A tryptophan, its broad ring carried on a helix among charged and polar neighbours, is the landmark of this site on a DUF3597 family protein from a Verrucomicrobiae bacterium. The binder is an antibody Fv. Every structure and every judgement of binding here comes from computation, and none has been measured.

The target sequence: MSSLHEALLEIIMTVAAPAEGGDAAPDVDAALDALVAEKGIPCEWRISIIDLLHLFDLDRTWETRLKMAKELGMTKDEIDSKGSAEINLWLLRQIFDRIVERGGKLEATLPV

The starting binder: VH: DVQLQESGPSLVKPSQTLSLTCSVTGDSVSKRFWSWIRKFPGNRLEYMGYVSDTGSTYYNPSLKSRISITRDTSKNQYYLDLNSVTTEDTATYYCANLSLGYWGQGTLVTVSA VL: DIVLTQSPATLSVTPGNSVSLSCRASQSILSDLHWYQQKSHESPRLLIKFASDLESGIPSRFSGSGSGTDFTLSINSVETEDFGMYFCQQSFHLPLTFGGGTKLEIK

Predicted complex (target, then binder):
Amino acid sequence: MSSLHEALLEIIMTVAAPAEGGDAAPDVDAALDALVAEKGIPCEWRISIIDLLHLFDLDRTWETRLKMAKELGMTKDEIDSKGSAEINLWLLRQIFDRIVERGGKLEATLPV
Amino acid sequence: DVQLQESGPSLVKPSQTLSLTCSVTGDSVSKRFWSWIRKFPGNRLEYMGYVSDTGSTYYNPSLKSRISITRDTSKNQYYLDLNSVTTEDTATYYCANLSLGYWGQGTLVTVSA
Amino acid sequence: DIVLTQSPATLSVTPGNSVSLSCRASQSILSDLHWYQQKSHESPRLLIKFASDLESGIPSRFSGSGSGTDFTLSINSVETEDFGMYFCQQSFHLPLTFGGGTKLEIK
Repeated sequence: MSSLHEALLEIIMTVAAPAEGGDAAPDVDAALDALVAEKGIPCEWRISIIDLLHLFDLDRTWETRLKMAKELGMTKDEIDSKGSAEINLWLLRQIFDRIVERGGKLEATLPV
Repeated sequence: DVQLQESGPSLVKPSQTLSLTCSVTGDSVSKRFWSWIRKFPGNRLEYMGYVSDTGSTYYNPSLKSRISITRDTSKNQYYLDLNSVTTEDTATYYCANLSLGYWGQGTLVTVSA
Repeated sequence: DIVLTQSPATLSVTPGNSVSLSCRASQSILSDLHWYQQKSHESPRLLIKFASDLESGIPSRFSGSGSGTDFTLSINSVETEDFGMYFCQQSFHLPLTFGGGTKLEIK
């Protein structure tokens, strides 16, 4: 059964896939920026998991973000100790780390 | 029970560095996000930044490169350094964990010649 | 930065009456809005998380509602210990921001 974070990662890697069988690493920065431009919406996907989810028309409610954090291994004690902004940033780090693990090119200077 | 206590000077001269310590008891600095917030005269609150459970930091862009937040997990403390202060930095400074509702009692820092 | 605009700036009420305090965000923040009380010479006290979730130990006369851009804190049958400042705070985007506050005072 596909988890929420795995579904998000699959969509990102699909959108970033090189055209026509090139050997180049998927350029996730360029692909996501192009999608932002195409949609014409304000989107700060580099600093906001909510905006990243919105970019793909995915559910971005707190319940969904919390469920994704649990999938990615955030414990109950960690959840209880963090606010939504801290969890949002943690989620974004988890997604970006996994993009890089899957060979995606990401110019990831997270705001820490 | 978790307690946070700010300490440091109450008076700082312009152009100097404001340095504050938050001492945490009842919880571990290494396990949580810890923030600095300040309250200006006139009741305006400003979020300054945090140090995370991994030691990473976030700083409000309004403070540019003037801010540094650090921690010492062996002392169970975290710190604020604000460089090149002006009278506009006069405020009550709080250490906090916002999500759990932990706040220090606040310390007034006056920047004056 | 997300701007939170609280109204009114001051609200005068006779104990026993009910009041509502408004917080408006400059963009949608979904339900990522929290309410604090701050009495004179005290630290802020968390009342409500995520627009409507009452914090443990907070009296049930406090309630919150709203989503998107418009949020309301309600105090049913105001008591004398409720007088003080009330702030909203968003956790949708960094930097976290606070509203300008509403002062609740005795009429």

Binder residues are marked HC (heavy chain) or LC (light chain) and numbered sequentially along each chain, while unmarked residues belong to the target. In the starting model, LC F50 lies against the landmark W62, and LC L30 and LC F92 rest on R60 and I50. The heavy chain gathers around S81 and K82. This design is the current lead until a variant surpasses it.

The first round makes LC S91->F, and the predicted verdict is greatly reduced binding. The serine, in CDR-L3, hydrogen-bonds to S84 through both its side chain and its backbone. With phenylalanine, the complex can no longer be modelled reliably. A ring with no polar group probably makes a poor partner for S84.

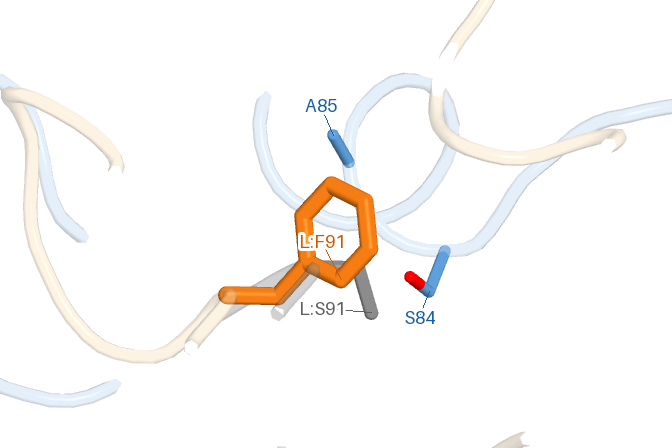
LC S91->F beside S84 and A85, with the old side chain in gray, the new one in orange and target residues in blue. Here and below, any dashes link polar atoms that lie close in one sampled model; the discussion ignores those that don't recur across predictions.

Against the target, HC D53->N makes for a much worse binder in the prediction. This CDR-H2 aspartate forms a salt bridge with K82 while sitting near the like charge of E78. Asparagine keeps the shape without the charge, and the variant has no dependable placement. The attraction seems to be worth more than relief from the repulsion.

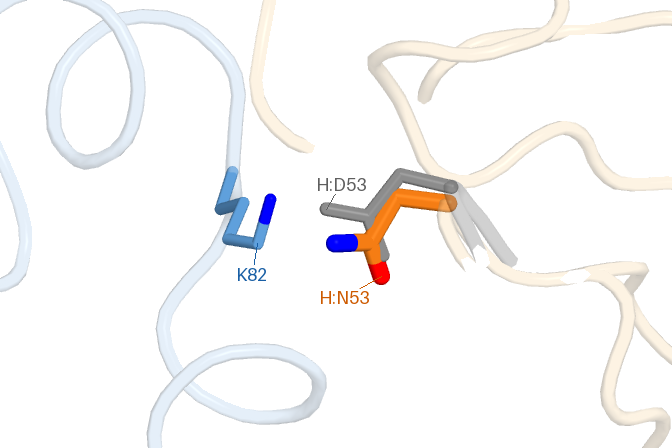
HC D53->N near K82, laid onto the earlier pose.

The pair HC S99->R and LC D32->N brings a large loss in computed affinity. HC S99, in CDR-H3, nestles against K82 and hydrogen-bonds to its backbone, while LC D32, in CDR-L1, forms a salt bridge with R65. The variant's pose is uncertain. Placing a positive charge beside a lysine and neutralising the partner of an arginine could both hurt, and this round cannot separate them.

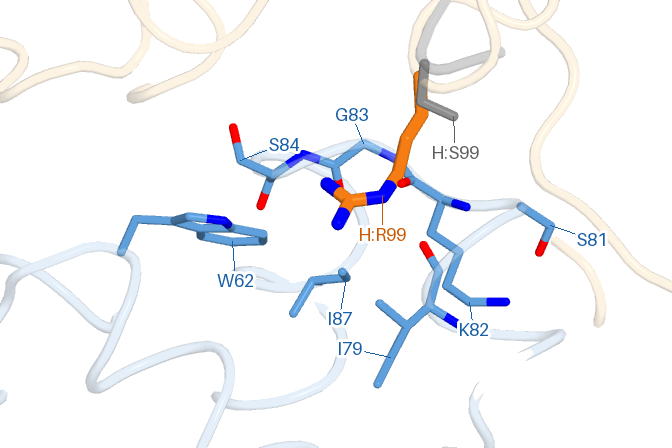
HC S99->R near W62 and S81 to S84, laid onto the earlier pose.

Compared with the current lead, the binder carrying HC F33->T shows a predicted loss of affinity. The CDR-H1 phenylalanine leans on K82 and E86, whose side chains offer carbon surface beneath their charged tips. No trustworthy pose emerges with threonine, which is probably too short to cover that surface.

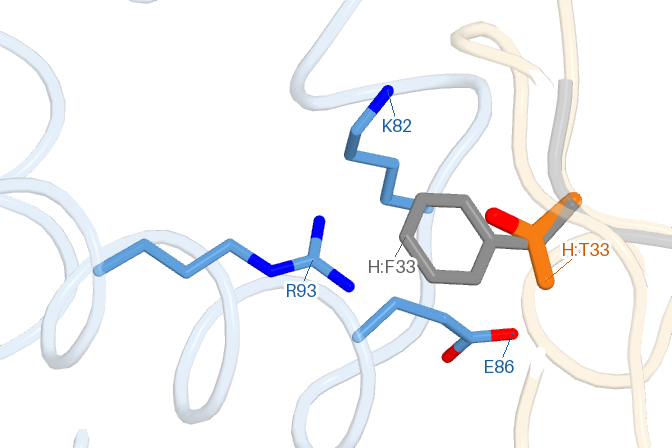
HC F33->T with K82, E86 and R93, laid onto the earlier pose.

For LC S91->L, the computed verdict is sharply reduced binding. Leucine is smaller than phenylalanine but likewise cannot replace the hydroxyl's bond to S84, and the model again finds no settled arrangement.

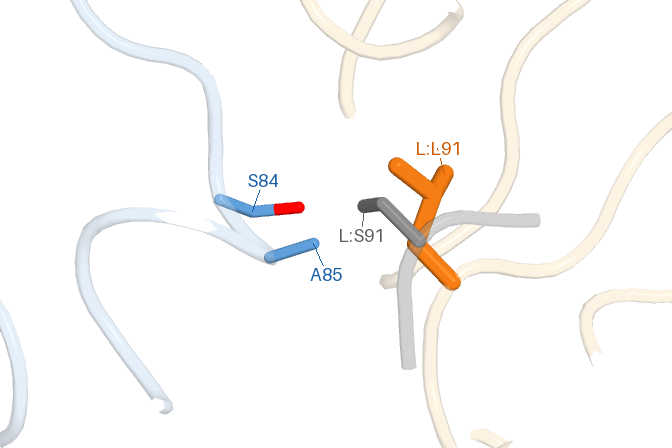
LC S91->L beside S84 and A85.

LC S91->V makes for a far worse predicted binder. Valine is only modestly larger than the serine that bonds to S84, yet its pose is also unreliable. This suggests that lost polarity matters here, beyond any crowding.

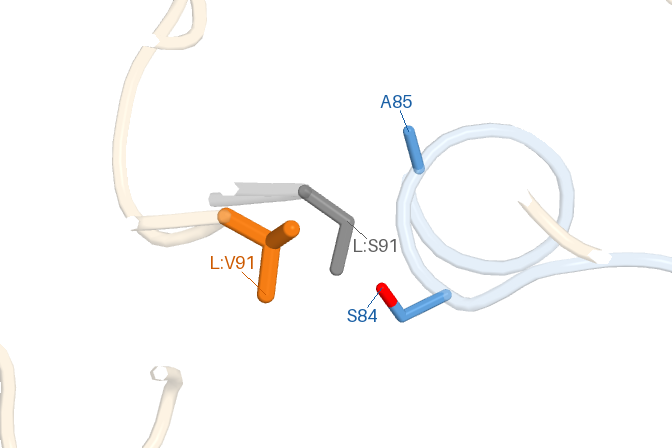
LC S91->V beside S84 and A85.

The variant with HC S99->A and LC S91->Q registers a loss in modelled affinity. Alanine removes the hydroxyl next to K82, and glutamine offers S84 a longer, neutral polar group. The new contacts cannot be read with confidence, and neither mutation can be blamed alone.

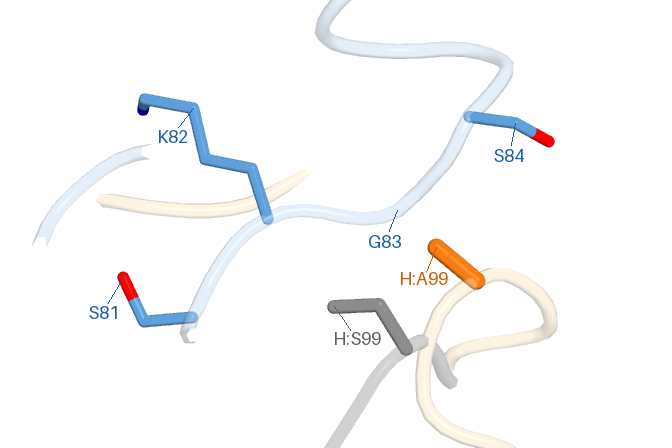
HC S99->A beside S81, K82, G83 and S84.

Next to the current lead, the binder with LC D32->N alone shows a large predicted loss of affinity. An amide cannot form the salt bridge to R65, and the pose becomes doubtful. This mutation could therefore account for the earlier paired loss by itself, leaving the effect of HC S99->R unknown.

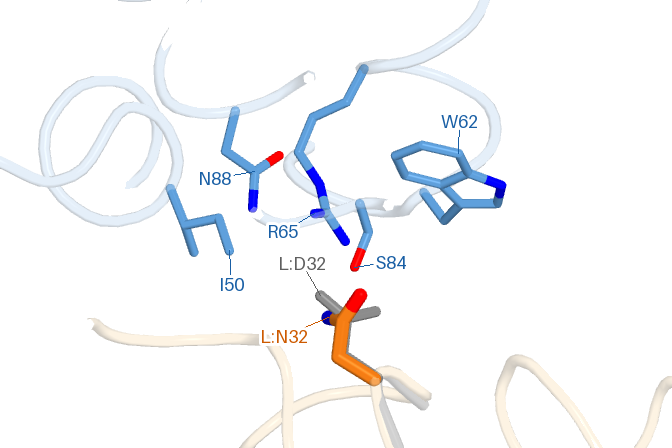
LC D32->N among W62, R65 and S84, laid onto the earlier pose.

The verdict on HC Y50->F is essentially unchanged predicted binding. The CDR-H2 tyrosine only grazes L89 and V112, whereas phenylalanine settles against L89. The hydroxyl appears to add little in this pose, and the closer contact brings no clear benefit, so the current lead keeps tyrosine.

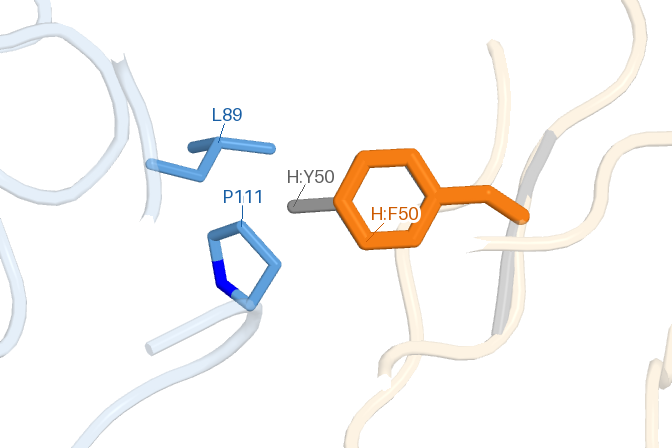
HC Y50->F near L89 and P111, with the old binder laid onto the new pose.

Together, HC S99->F and LC S91->I make for a much worse binder by computation. Two small serines that hydrogen-bond to K82 and S84 give way to bulky nonpolar groups, and no credible pose remains. The result fits the other hydrophobic substitutions at LC 91, though the share of each mutation is unknown.

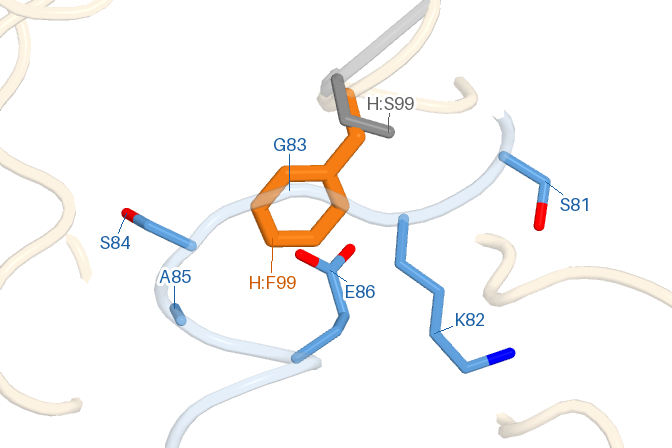
HC S99->F along the stretch from S81 to E86, laid onto the earlier pose.

LC D32->T brings a steep loss in predicted affinity. Threonine is polar but uncharged, so it too gives up the salt bridge to R65, and the binder cannot be placed with assurance. Both substitutions at this position suggest that R65 needs a negative partner.

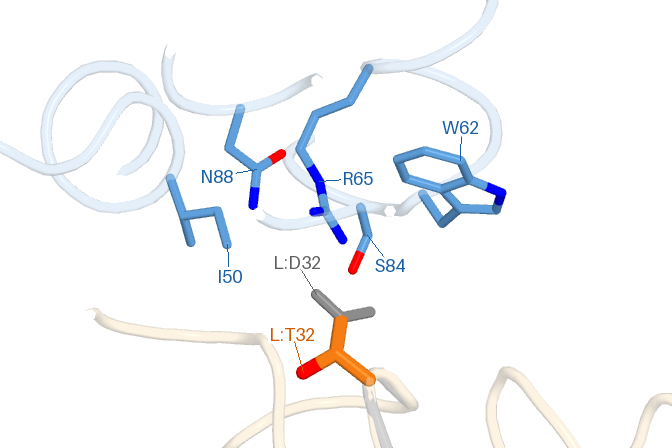
LC D32->T among W62, R65 and S84, laid onto the earlier pose.

Relative to the current lead, the binder carrying LC S91->E shows a large gain in predicted affinity. Like the serine, glutamate hydrogen-bonds to S84, but it also lies against that residue and reaches the backbone of A85. Elsewhere, HC N97 gains a hydrogen bond to E86.

S84 and A85 begin a helix, where backbone NH groups lack their usual partners and a negative charge is welcome. The carboxylate probably caps this helix end, which none of the nonpolar replacements could do and glutamine would do less well. This variant becomes the current lead.

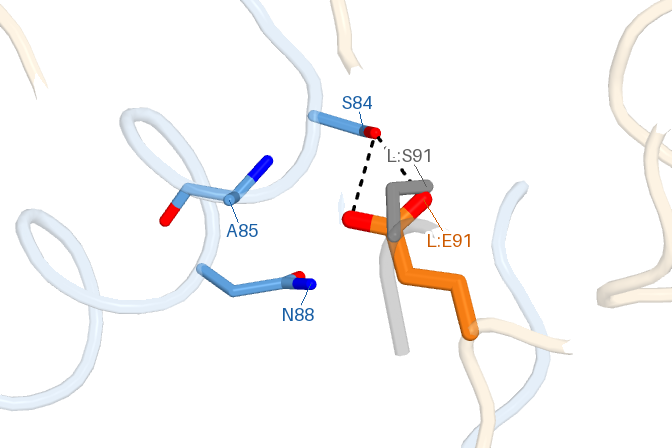
LC S91->E with S84, A85 and N88.

For HC F33->W with LC F50->R, the computed verdict is improved binding. In the current lead, HC F33 contacts E86 and L89, with a backbone hydrogen bond to E86. Tryptophan loses that bond but keeps both neighbours and extends to V112. In CDR-L2, arginine still lies against W62, as the phenylalanine did, but no longer rests on S84.

The pose shifts. HC Y50 and HC T54 gain hydrogen bonds to the backbone of P111 and V112 respectively, while HC R32 lets go of S81 and E86, and HC D53 loses a salt bridge it had acquired with R93. A wider ring and a possible cation–π interaction with W62 are both plausible contributors. Neither is isolated, and both mutations are carried forward.

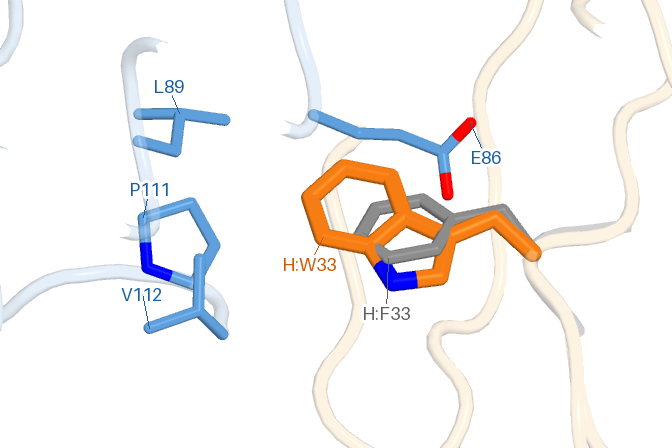
HC F33->W with E86, L89, P111 and V112, the old binder laid onto the new pose.

HC S52->N combined with LC E91->I makes for a far worse predicted binder. The CDR-H2 serine merely brushes P111 and V112, whereas the glutamate fits against G83, S84 and A85 and hydrogen-bonds to the backbone of the latter two. The new pose is unresolved. Losing the helix cap is the likelier cause, although the asparagine may contribute.

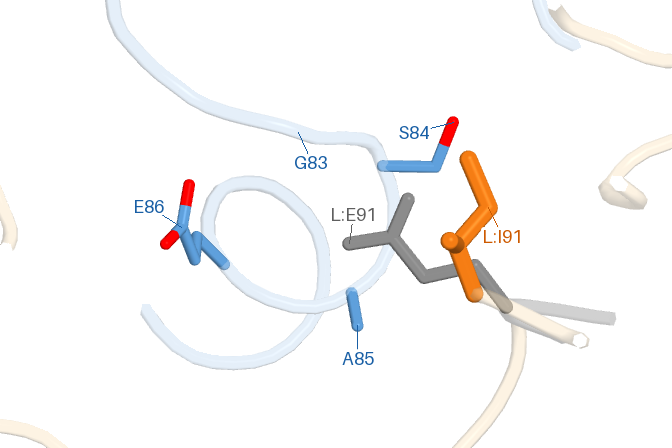
LC E91->I beside G83, S84, A85 and E86.

LC E91->R produces a large loss in modelled affinity. Arginine is long and polar, but it brings hydrogen-bond donors and a positive charge to the backbone of S84 and A85, which probably calls for acceptors. No reliable complex is found, so polarity alone does not seem to suffice.

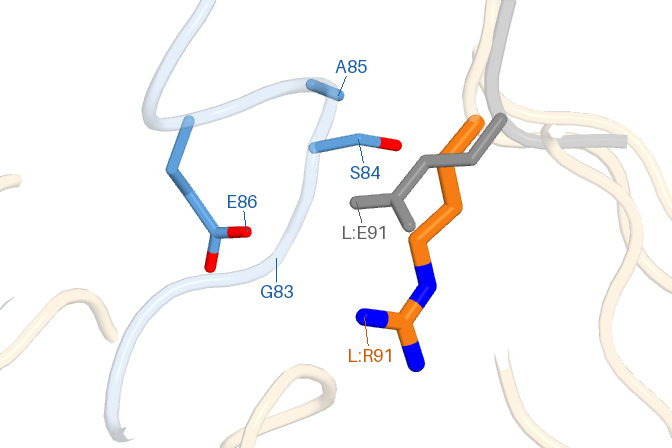
LC E91->R beside G83, S84, A85 and E86.

Against the current lead, the binder carrying HC G101->D shows a large gain in computed affinity. The CDR-H3 glycine has no steady contact, and the aspartate only skims S81, which does little to explain the result. The larger changes lie elsewhere. HC W33 moves from E86 to R93, HC D53 regains its salt bridge to R93, and HC Y50 trades its close fit with P111 for one with L89, while HC T54 loses its bond to V112. The aspartate may act indirectly, through the shape of the loop. It joins the current lead.

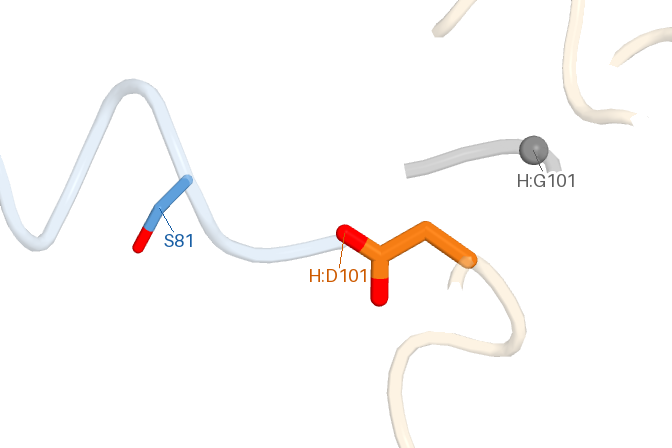
HC G101->D near S81.

The predicted verdict on HC W33->Y with LC E91->P is reduced binding. Tyrosine keeps L89 and R93 and adds a hydrogen bond to R93, but loses V112. Proline still touches S84 and A85 without hydrogen-bonding to their backbone. HC T54 also loses a bond to R93, and LC D32 its close contact with S84. The missing cap and the smaller ring could each be responsible, and neither mutation is kept.

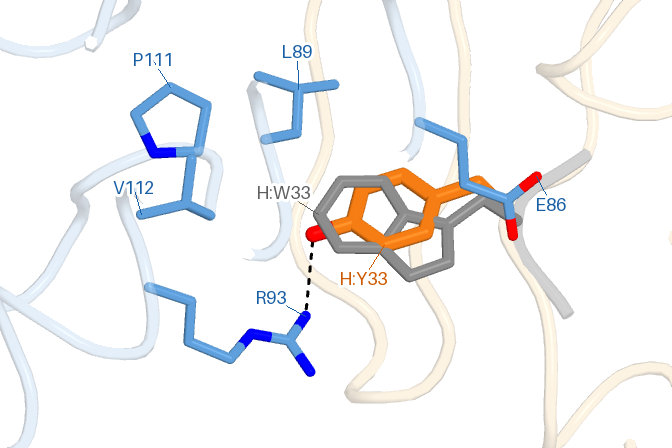
HC W33->Y with E86, L89, R93, P111 and V112.

The best design overall carries HC F33->W, HC G101->D, LC F50->R and LC S91->E. It has a confidently modelled interface and is predicted to bind far better than the starting design.

Its sequence: VH: DVQLQESGPSLVKPSQTLSLTCSVTGDSVSKRWWSWIRKFPGNRLEYMGYVSDTGSTYYNPSLKSRISITRDTSKNQYYLDLNSVTTEDTATYYCANLSLDYWGQGTLVTVSA VL: DIVLTQSPATLSVTPGNSVSLSCRASQSILSDLHWYQQKSHESPRLLIKRASDLESGIPSRFSGSGSGTDFTLSINSVETEDFGMYFCQQEFHLPLTFGGGTKLEIK

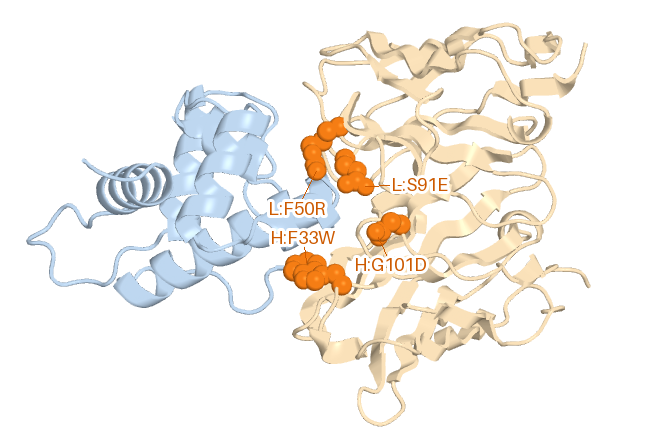
The whole final complex, with the target in pale blue, the binder in pale orange and the side chains that differ from the start as orange spheres.

The predictions favor a binder that places negative charge precisely: glutamate at LC 91 for the helix end at S84 and A85, aspartate at LC 32 for R65, and aspartate at HC 53, which pairs with K82 at first and R93 in the final pose. They also favor aspartate at HC 101, for reasons that are less clear.

Around these anchors, the preferred design has a large aromatic ring at HC 33 over L89, R93 and V112, and arginine at LC 50 against W62, though tryptophan and arginine are supported only as a pair. Serine at HC 99 fits beside K82, G83 and E86, but its replacements are never tested alone. HC 50 accepts either tyrosine or phenylalanine in the starting design. The changes to avoid, according to the predictions, are neutralising LC 32 or HC 53, shrinking HC 33 to a small side chain, and putting a hydrophobic or positively charged residue at LC 91.